Interviewer: The binder covers a stretch of beta strands and the neighbouring helices on sporulation protein YqfC, from a Clostridiales bacterium.

The target sequence is: MFDKIKNLQIFTTGKELRDRVNEHWIQIEGRRKLVLENCKKVLYCDDNEVRLQSDFVVKITGTSLELKSLCNDYMAVVGYIRQIEFES

The starting design, a 93-residue minibinder, is: SEEERRRYIRSNLETIYKIVLRIALKFIAGEISFDKLVNKNKQLVDKAKEVLKDASQEKVKKLEEIKKKFENAKTSEEAMQAVMEFMMVLASV

This is the structural model for those sequences.
Amino acid sequence: MFDKIKNLQIFTTGKELRDRVNEHWIQIEGRRKLVLENCKKVLYCDDNEVRLQSDFVVKITGTSLELKSLCNDYMAVVGYIRQIEFES
Amino acid sequence: SEEERRRYIRSNLETIYKIVLRIALKFIAGEISFDKLVNKNKQLVDKAKEVLKDASQEKVKKLEEIKKKFENAKTSEEAMQAVMEFMMVLASV
């Protein structure tokens, strides 16, 4: 089982792996879903706007927006996304 | 419709799959602890069970078994085996 993970061959060195995973990710699935890694706090949430605190603020605007917690530190915004804005 | 429900289920399980893979990579890289790997995966198993609860009791039961494997894991190898089993269930839909 563990050997199958090694056979994915997506990593060349430990440093390269750490460099790839140190950046906090945002997954965008079409215009319907955004998943934010390292979400520390929900700053605002209604049907048209969600603001999430990571190391920076992510503002998601649209319609029929819902906020869902997937696991600790992983938040999903689902709905019809029109704009994603990064604020510092 | 039933086609919309199947697409909803597949979409949600694919999202969970990508997150499970991301967390596993962070663990392999040494960026999260064993306890965080286990706890995050237990939460994601529960989310996968919610997605499947009215669609496949067989897969829900497999996910309950996988959650217990995470709870009982004592080594990195045991936890990663549970991750692989979880990913196989997610990919089977």
């Amino acid at each position: 089982m563990f050997d199958k993970i090694k056979n994915l061959q997506i990593f060349t060195t430990g440093k390269e792996l750490r460099d790839r995973v140190n950046e906090h990710w945002i997954q965008i699935e079409g215009r319907r879903k955004l998943v934010l890694e390292n979400c520390k706090k929900v700053l605002y949430c209604d049907d048209n706007e969600v603001r999430l605190q990571s190391d920076f603020v992510v503002k998601i605007t649209g319609t029929s927006l819902e906020l869902k917690s997937l696991c600790n530190d992983y938040m999903a915004v689902v709905g019809y996304i029109r704009q994603i804005e990064f604020e510092s | 419709s039933e086609e919309e429900r199947r697409r909803y289920i597949r979409s949600n399980l694919e999202t969970i799959y990508k997150i499970v893979l991301r967390i596993a990579l962070k663990f392999i890289a040494g960026e999260i602890s064993f306890d965080k790997l286990v706890n995050k995966n237990k939460q994601l198993v529960d989310k996968a069970k919610e997605v499947l609860k009215d669609a496949s009791q067989e897969k829900v039961k497999k996910l309950e078994e996988i959650k217990k494997k995470f709870e009982n894991a004592k080594t990195s190898e045991e936890a990663m085996q549970a991750v692989m089993e979880f990913m196989m269930v997610l990919a089977s839909v």

What does this surface offer?

Designer: The target's strands present hydrophobic Trp25, Val35, Leu70, Cys71 and Tyr74 alongside charged Glu29, Lys33 and Glu37. The binder's first helix lies across them and reaches the target's helical Leu17 and Val21. Its second helix follows target Ser69 to Asp73, and its fourth meets the target's N-terminus. All structures and binding outcomes here are computed, with none measured experimentally.

Interviewer: Each design is compared with the best so far, the incumbent. What do R22Q and K40H do to the start?

Designer: The design is predicted to bind worse. In helix 1, binder Arg22 forms a salt bridge with target Glu37 and hydrogen-bonds to the backbone of Val21 and Glu23. The shorter, neutral glutamine trades these for a bond to target Tyr74. In helix 2, His40 lacks lysine's bridge to target Asp73, though binder Lys36 takes it over. Either substitution could be responsible.

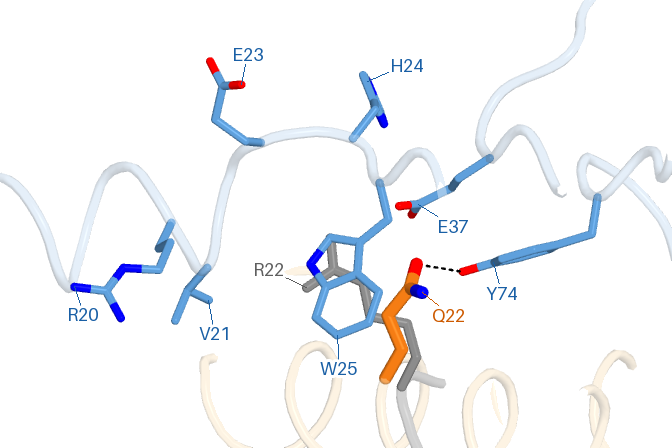
R22Q is shown with the old side chain gray, the new one orange, and target residues including Val21, Glu37 and Tyr74 blue. Each close-up shows one of several predicted models, with close polar atoms joined by dashes; the text counts only contacts that most of the models share.

Interviewer: What about I28V, E31R and L44E?

Designer: Predicted affinity decreases sharply, and no reliable bound structure emerges. Binder Leu44 normally rests on target Leu70 and Cys71, where a charge is plausibly costly, but the two substitutions facing the target's helix may also contribute.

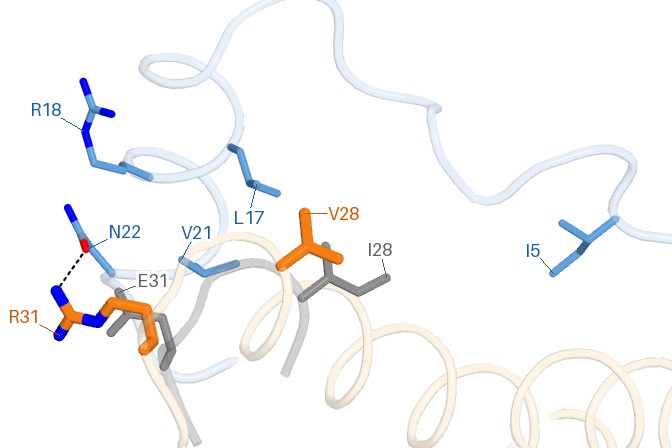
E31R and I28V are shown with target Leu17, Arg18, Val21 and Asn22.

Interviewer: And S11Y, R22L and E85D?

Designer: This design is predicted to bind far worse, and its placement is uncertain. Binder positions 11 and 85 have little or no target contact beforehand, so suspicion falls on Leu22, which cannot make arginine's polar bonds.

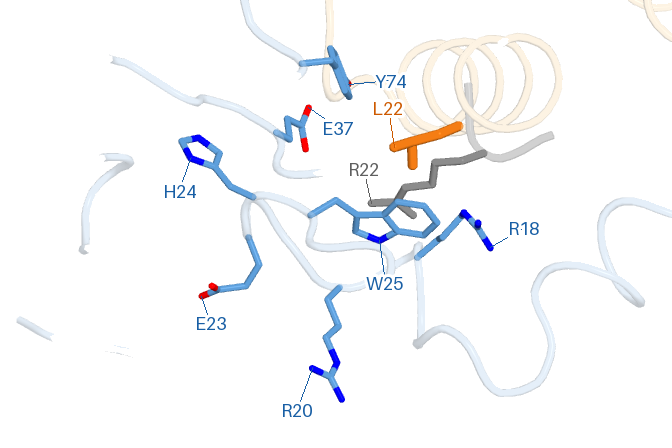
R22L is shown with target Glu23, Trp25 and Glu37.

Interviewer: How do K40L, K47R and S56D fare?

Designer: Predicted affinity increases, and all three enter the incumbent. Binder Leu40 lies against target Cys71 and Asn72, while binder Lys36 takes over the bridge to target Asp73. That may give Cys71 a more suitable nonpolar neighbour without sacrificing a charge pair. Binder Arg47 still contacts target Leu70, and the binder's loop residue Asp56 makes no lasting contact. No substitution can be credited alone.

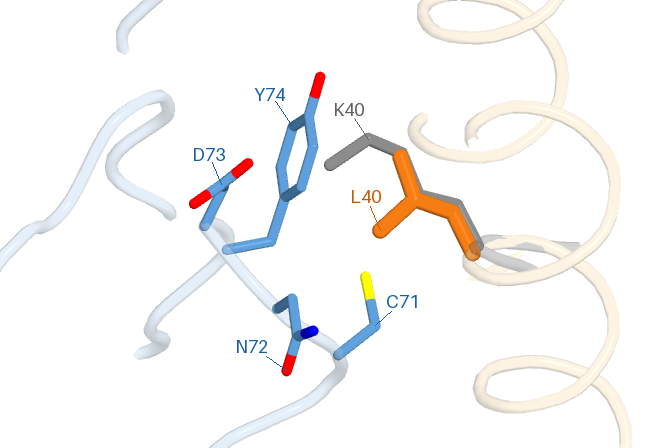
K40L is shown with target Cys71, Asn72 and Asp73.

Interviewer: What happens with R5L and K18Q?

Designer: The design is predicted to bind better, so both are kept. In helix 1, position 5 stays out of the interface, and Gln18 sits against target Gln27 as lysine does. Binder Ala29 gains contact with target Arg18, but these small differences do not clearly explain the result.

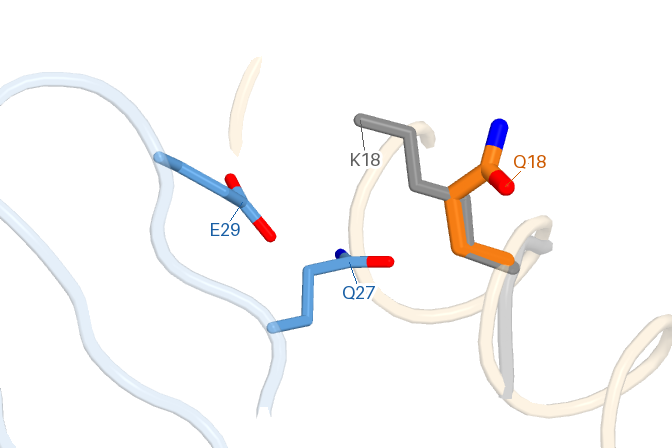
K18Q is shown with target Gln27 and Glu29.

Interviewer: What about Q18K, I28L and L44F?

Designer: Predicted affinity decreases greatly. Binder Phe44 adds target Tyr74 to its contacts, but binder Ile19, Arg22 and Ala29 lose packing against target Leu70, Val21 and Leu17, respectively. The larger ring may nudge helix 1 away. However, binder position 28 also loses its slight touch on the target, and position 18 reverts to lysine.

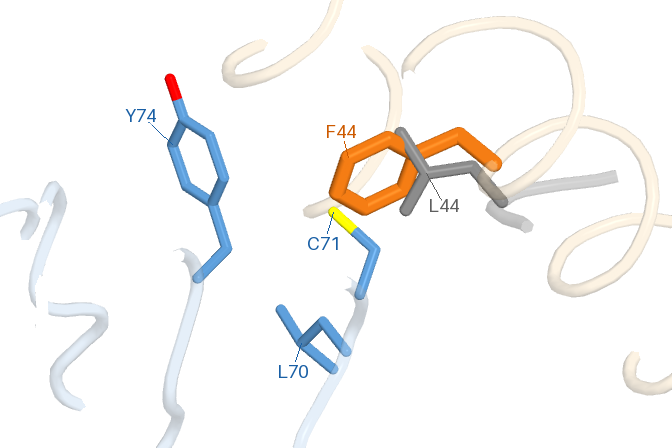
L44F is shown with target Leu70, Cys71 and Tyr74.

Interviewer: Suppose the substitutions are S11Y, I19S, A29D and L40H.

Designer: That design is predicted to bind far worse, with no dependable docking arrangement. In the incumbent, Ile19 fits against target Val35, Leu70 and Tyr74, Ala29 against the target's helix, and Leu40 against target Cys71. Making all three polar probably undermines hydrophobic packing.

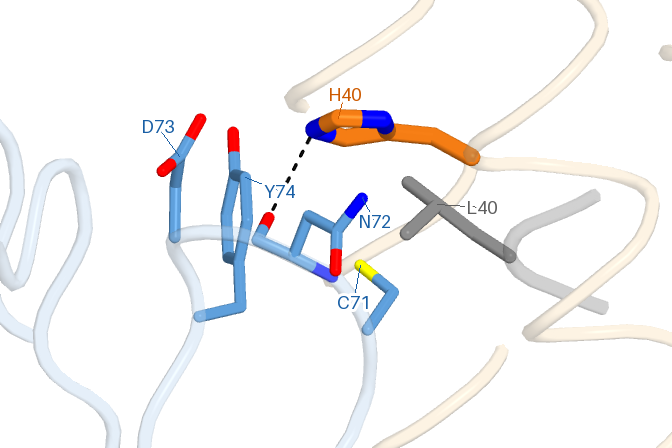
L40H is shown with target Cys71, Asn72 and Tyr74.

Interviewer: And Q18N, E31V, L37H and R47K?

Designer: Predicted affinity is essentially unchanged, so the incumbent stays. Binder Asn18 still meets target Gln27, and binder Lys47 keeps the bond to target Ser69's backbone. In the binder's loop, Val31 exchanges target Val21 for Asn22, while binder His37 has no steady contact. These positions seem to allow some variation.

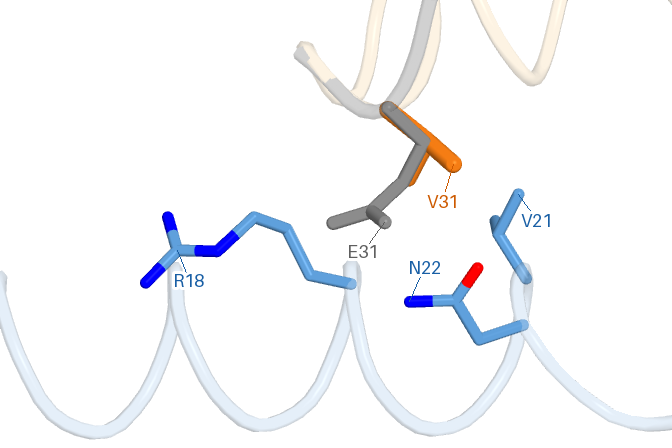
E31V is shown with target Arg18, Val21 and Asn22.

Interviewer: What comes of I23L with R47S?

Designer: The pair is predicted to bind much worse. Binder Leu23 still touches target Tyr74, and the short Ser47 bonds to the target backbone at Leu70 instead of Ser69. Binder Lys26 and Ala29 lose packing against target Glu37 and Arg18. Altered branching or shorter reach might shift the fit, though the contacts hardly explain so large an effect.

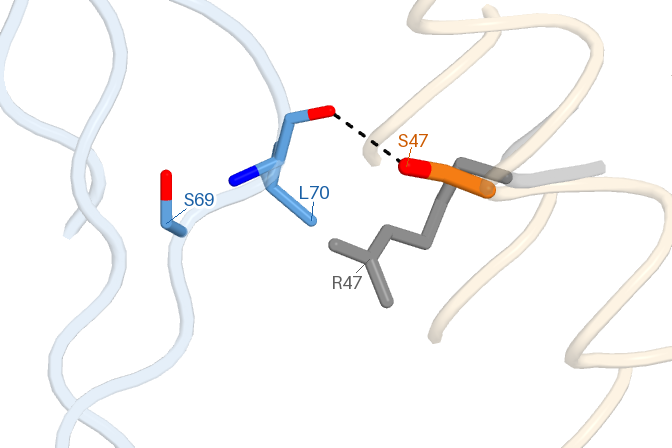
R47S is shown with target Ser69 and Leu70.

Interviewer: How about I19V, R22I and R47V?

Designer: Predicted affinity decreases steeply, leaving no trustworthy structure to inspect. Valine shortens binder Ile19's reach into the hydrophobic patch, and neither arginine's replacement can make side-chain hydrogen bonds. These losses probably compound.

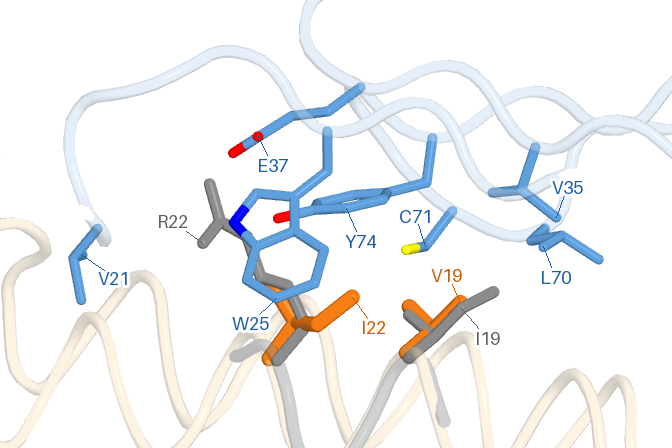
R22I and I19V are shown with target Trp25, Val35, Glu37 and Leu70.

Interviewer: What do T15N, R22Y, I23W and L25F do?

Designer: The design is predicted to bind far worse, and its position on the target is unresolved. Three aromatic rings may crowd helix 1's binding face. The design also removes the charge that pairs with target Glu37 and replaces binder Thr15, which hydrogen-bonds to target Glu29 and Lys33.

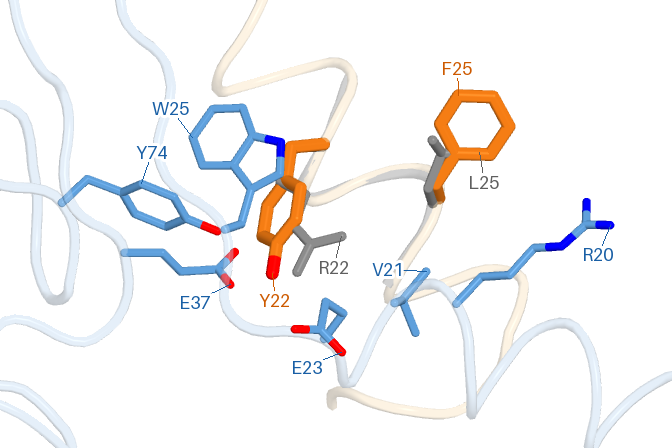
R22Y and L25F are laid onto the earlier design's pose, with target Val21, Trp25 and Glu37.

Interviewer: And K26R, A29F, E31N and L44I?

Designer: There is a large decrease in predicted affinity. Binder Arg26 keeps the bridge to target Glu37, Phe29 keeps alanine's partners, and Asn31 bonds to target Asn22. Yet binder Ile44 and Ile19 both lose target Leu70, and binder Gln18 and Arg22 lose some packing. Bulk at 29 or different branching at 44 may unseat the helices.

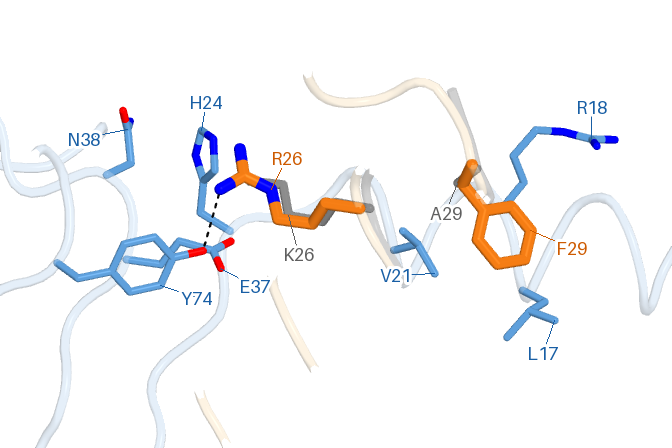
K26R and A29F are shown with target Leu17, Arg18, Glu37 and Tyr74.

Interviewer: What about E4A, E31V, K42I and M88E?

Designer: This design is predicted to bind better, and all four carry forward. Only position 31 steadily touches the target, where valine gives up target Arg18 and offers a nonpolar partner to Val21. Binder Leu25 gains target Ile5 and Gln9, and binder Ile28 gains target Phe2. Closer packing on that N-terminal helix may explain the gain. E31V also appears in the earlier neutral design, so it cannot simply take the credit.

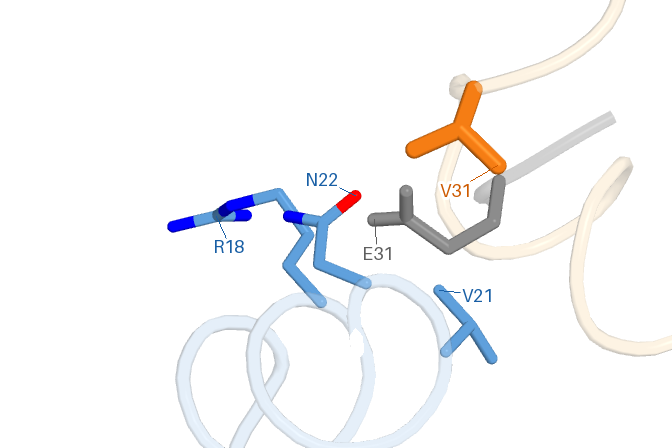
E31V is shown beside target Arg18, Val21 and Asn22.

Interviewer: How do S11A and R47Y compare?

Designer: The design is predicted to bind about equally well, and neither is kept. Binder position 11 still only grazes target Glu29 and Lys33. Binder Tyr47 exchanges the backbone bond at target Ser69 for packing against Leu70, possibly an even trade.

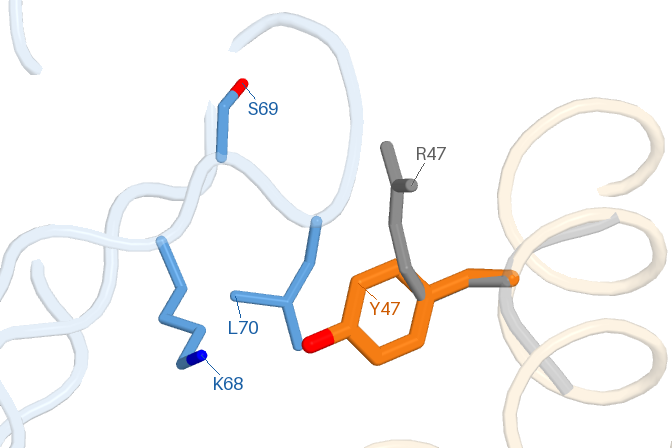
R47Y is shown with target Lys68, Ser69 and Leu70.

Interviewer: What follows from N12Y, L25S and E77V?

Designer: Predicted affinity decreases. Binder Leu25 contacts target Ile5, Gln9 and Leu17, whereas the small, polar serine merely brushes target Val21. Binder Met84 also loses target Met1. Binder Tyr12 gains target Leu70, but apparently cannot offset the reduced packing on the helical side.

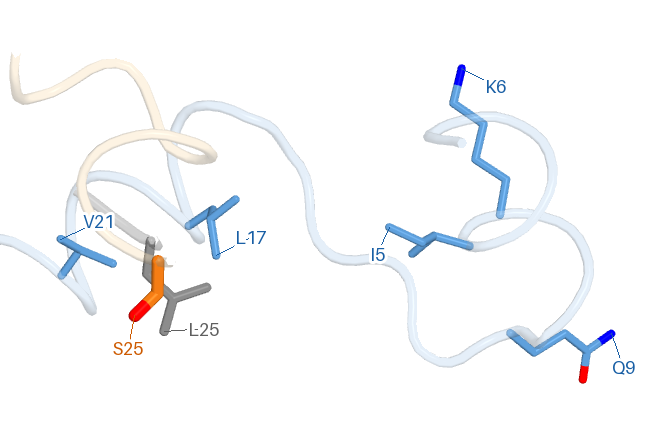
L25S is shown with target Ile5, Gln9 and Leu17.

Interviewer: And S11D, N12D, I28L and Q43Y?

Designer: The result is predicted to bind far worse, despite a new salt bridge from binder Asp12 to target Lys33. Binder Leu28 keeps target Ile5 but loses Phe2 and Leu17. Binder Tyr43 gains target Leu70 but lacks glutamine's bond to the backbone of target Asn72. Those losses may outweigh the added charge pair.

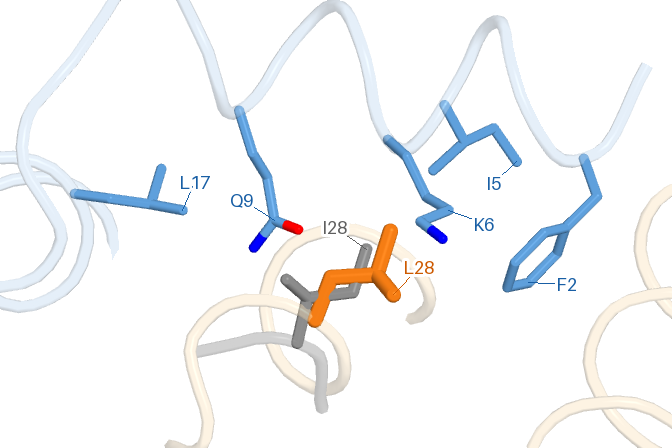
I28L is shown with target Phe2, Ile5 and Leu17.

Interviewer: What about L25I with K26A?

Designer: Predicted affinity decreases greatly. Alanine removes binder Lys26's bridge to target Glu37 and most of its contact with Val21. Binder Ile25 keeps target Leu17 but exchanges Ile5 and Gln9 for Leu8, while binder Ile28 and Met80 lose target Phe2. Both charge and shape plausibly matter.

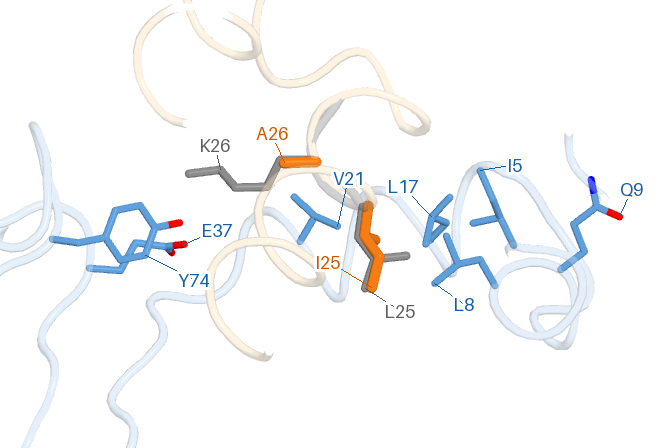
L25I and K26A are shown with target Ile5, Leu8, Leu17 and Glu37.

Interviewer: How do R22H, V31T and L40I fare?

Designer: This design is predicted to bind much worse. Binder His22 bonds to target Tyr74, as glutamine does there, but likewise lacks arginine's salt bridge and backbone bonds. Binder Thr31 shifts from target Val21 to Arg18, and binder Ile40 scarcely reaches target Cys71. Packing on target Val35 and Leu70 also thins, so the cause may be shared.

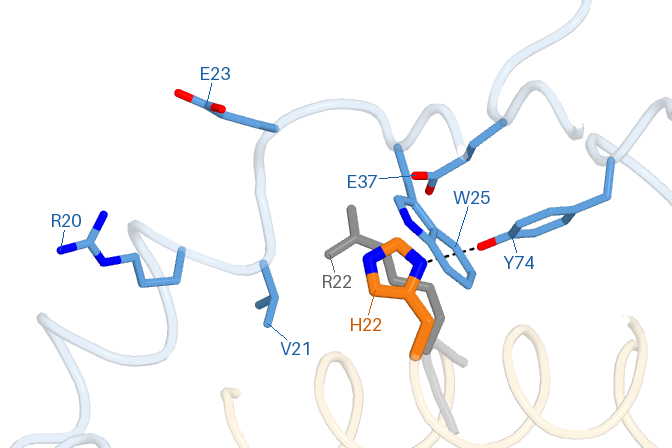
R22H is shown with target Trp25, Glu37 and Tyr74.

Interviewer: Which design is best overall?

Designer: The incumbent carrying E4A, R5L, K18Q, E31V, K40L, K42I, K47R, S56D and M88E, which is predicted to bind far better than the start.

Its sequence is: SEEALRRYIRSNLETIYQIVLRIALKFIAGVISFDKLVNLNIQLVDRAKEVLKDADQEKVKKLEEIKKKFENAKTSEEAMQAVMEFMEVLASV

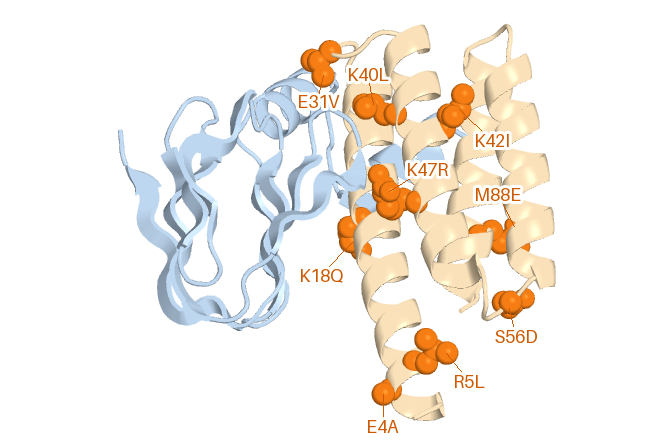
The final complex is shown with the target pale blue, the binder pale orange, and side chains that differ from the start as orange spheres.

Interviewer: What does this target want from a binder?

Designer: The substitutions come in groups, so preferences at single positions are inferences. The predictions favor binder Arg22 and Lys26 paired with target Glu37, with arginine also bonding to the target backbone. Every design replacing Arg22 is predicted to bind worse.

Around that polar centre, they favor closely fitted aliphatic side chains: binder Ile19, Ile23, Leu40 and Leu44 on the target's strands, and Leu25, Ile28, a small Ala29 and Val31 on its helices. Binder Met80 and Met84 cover the target's N-terminus, while binder Thr15, Lys36 and Gln43 supply further polar bonds. Binder positions 18, 31 and 47 appear to allow some variety.

The predictions argue against charged or small polar residues at the hydrophobic contacts, and against extra aromatic bulk in the middle of the interface. Even exchanging leucine and isoleucine calls for caution, since every design containing such a swap is predicted to bind far worse.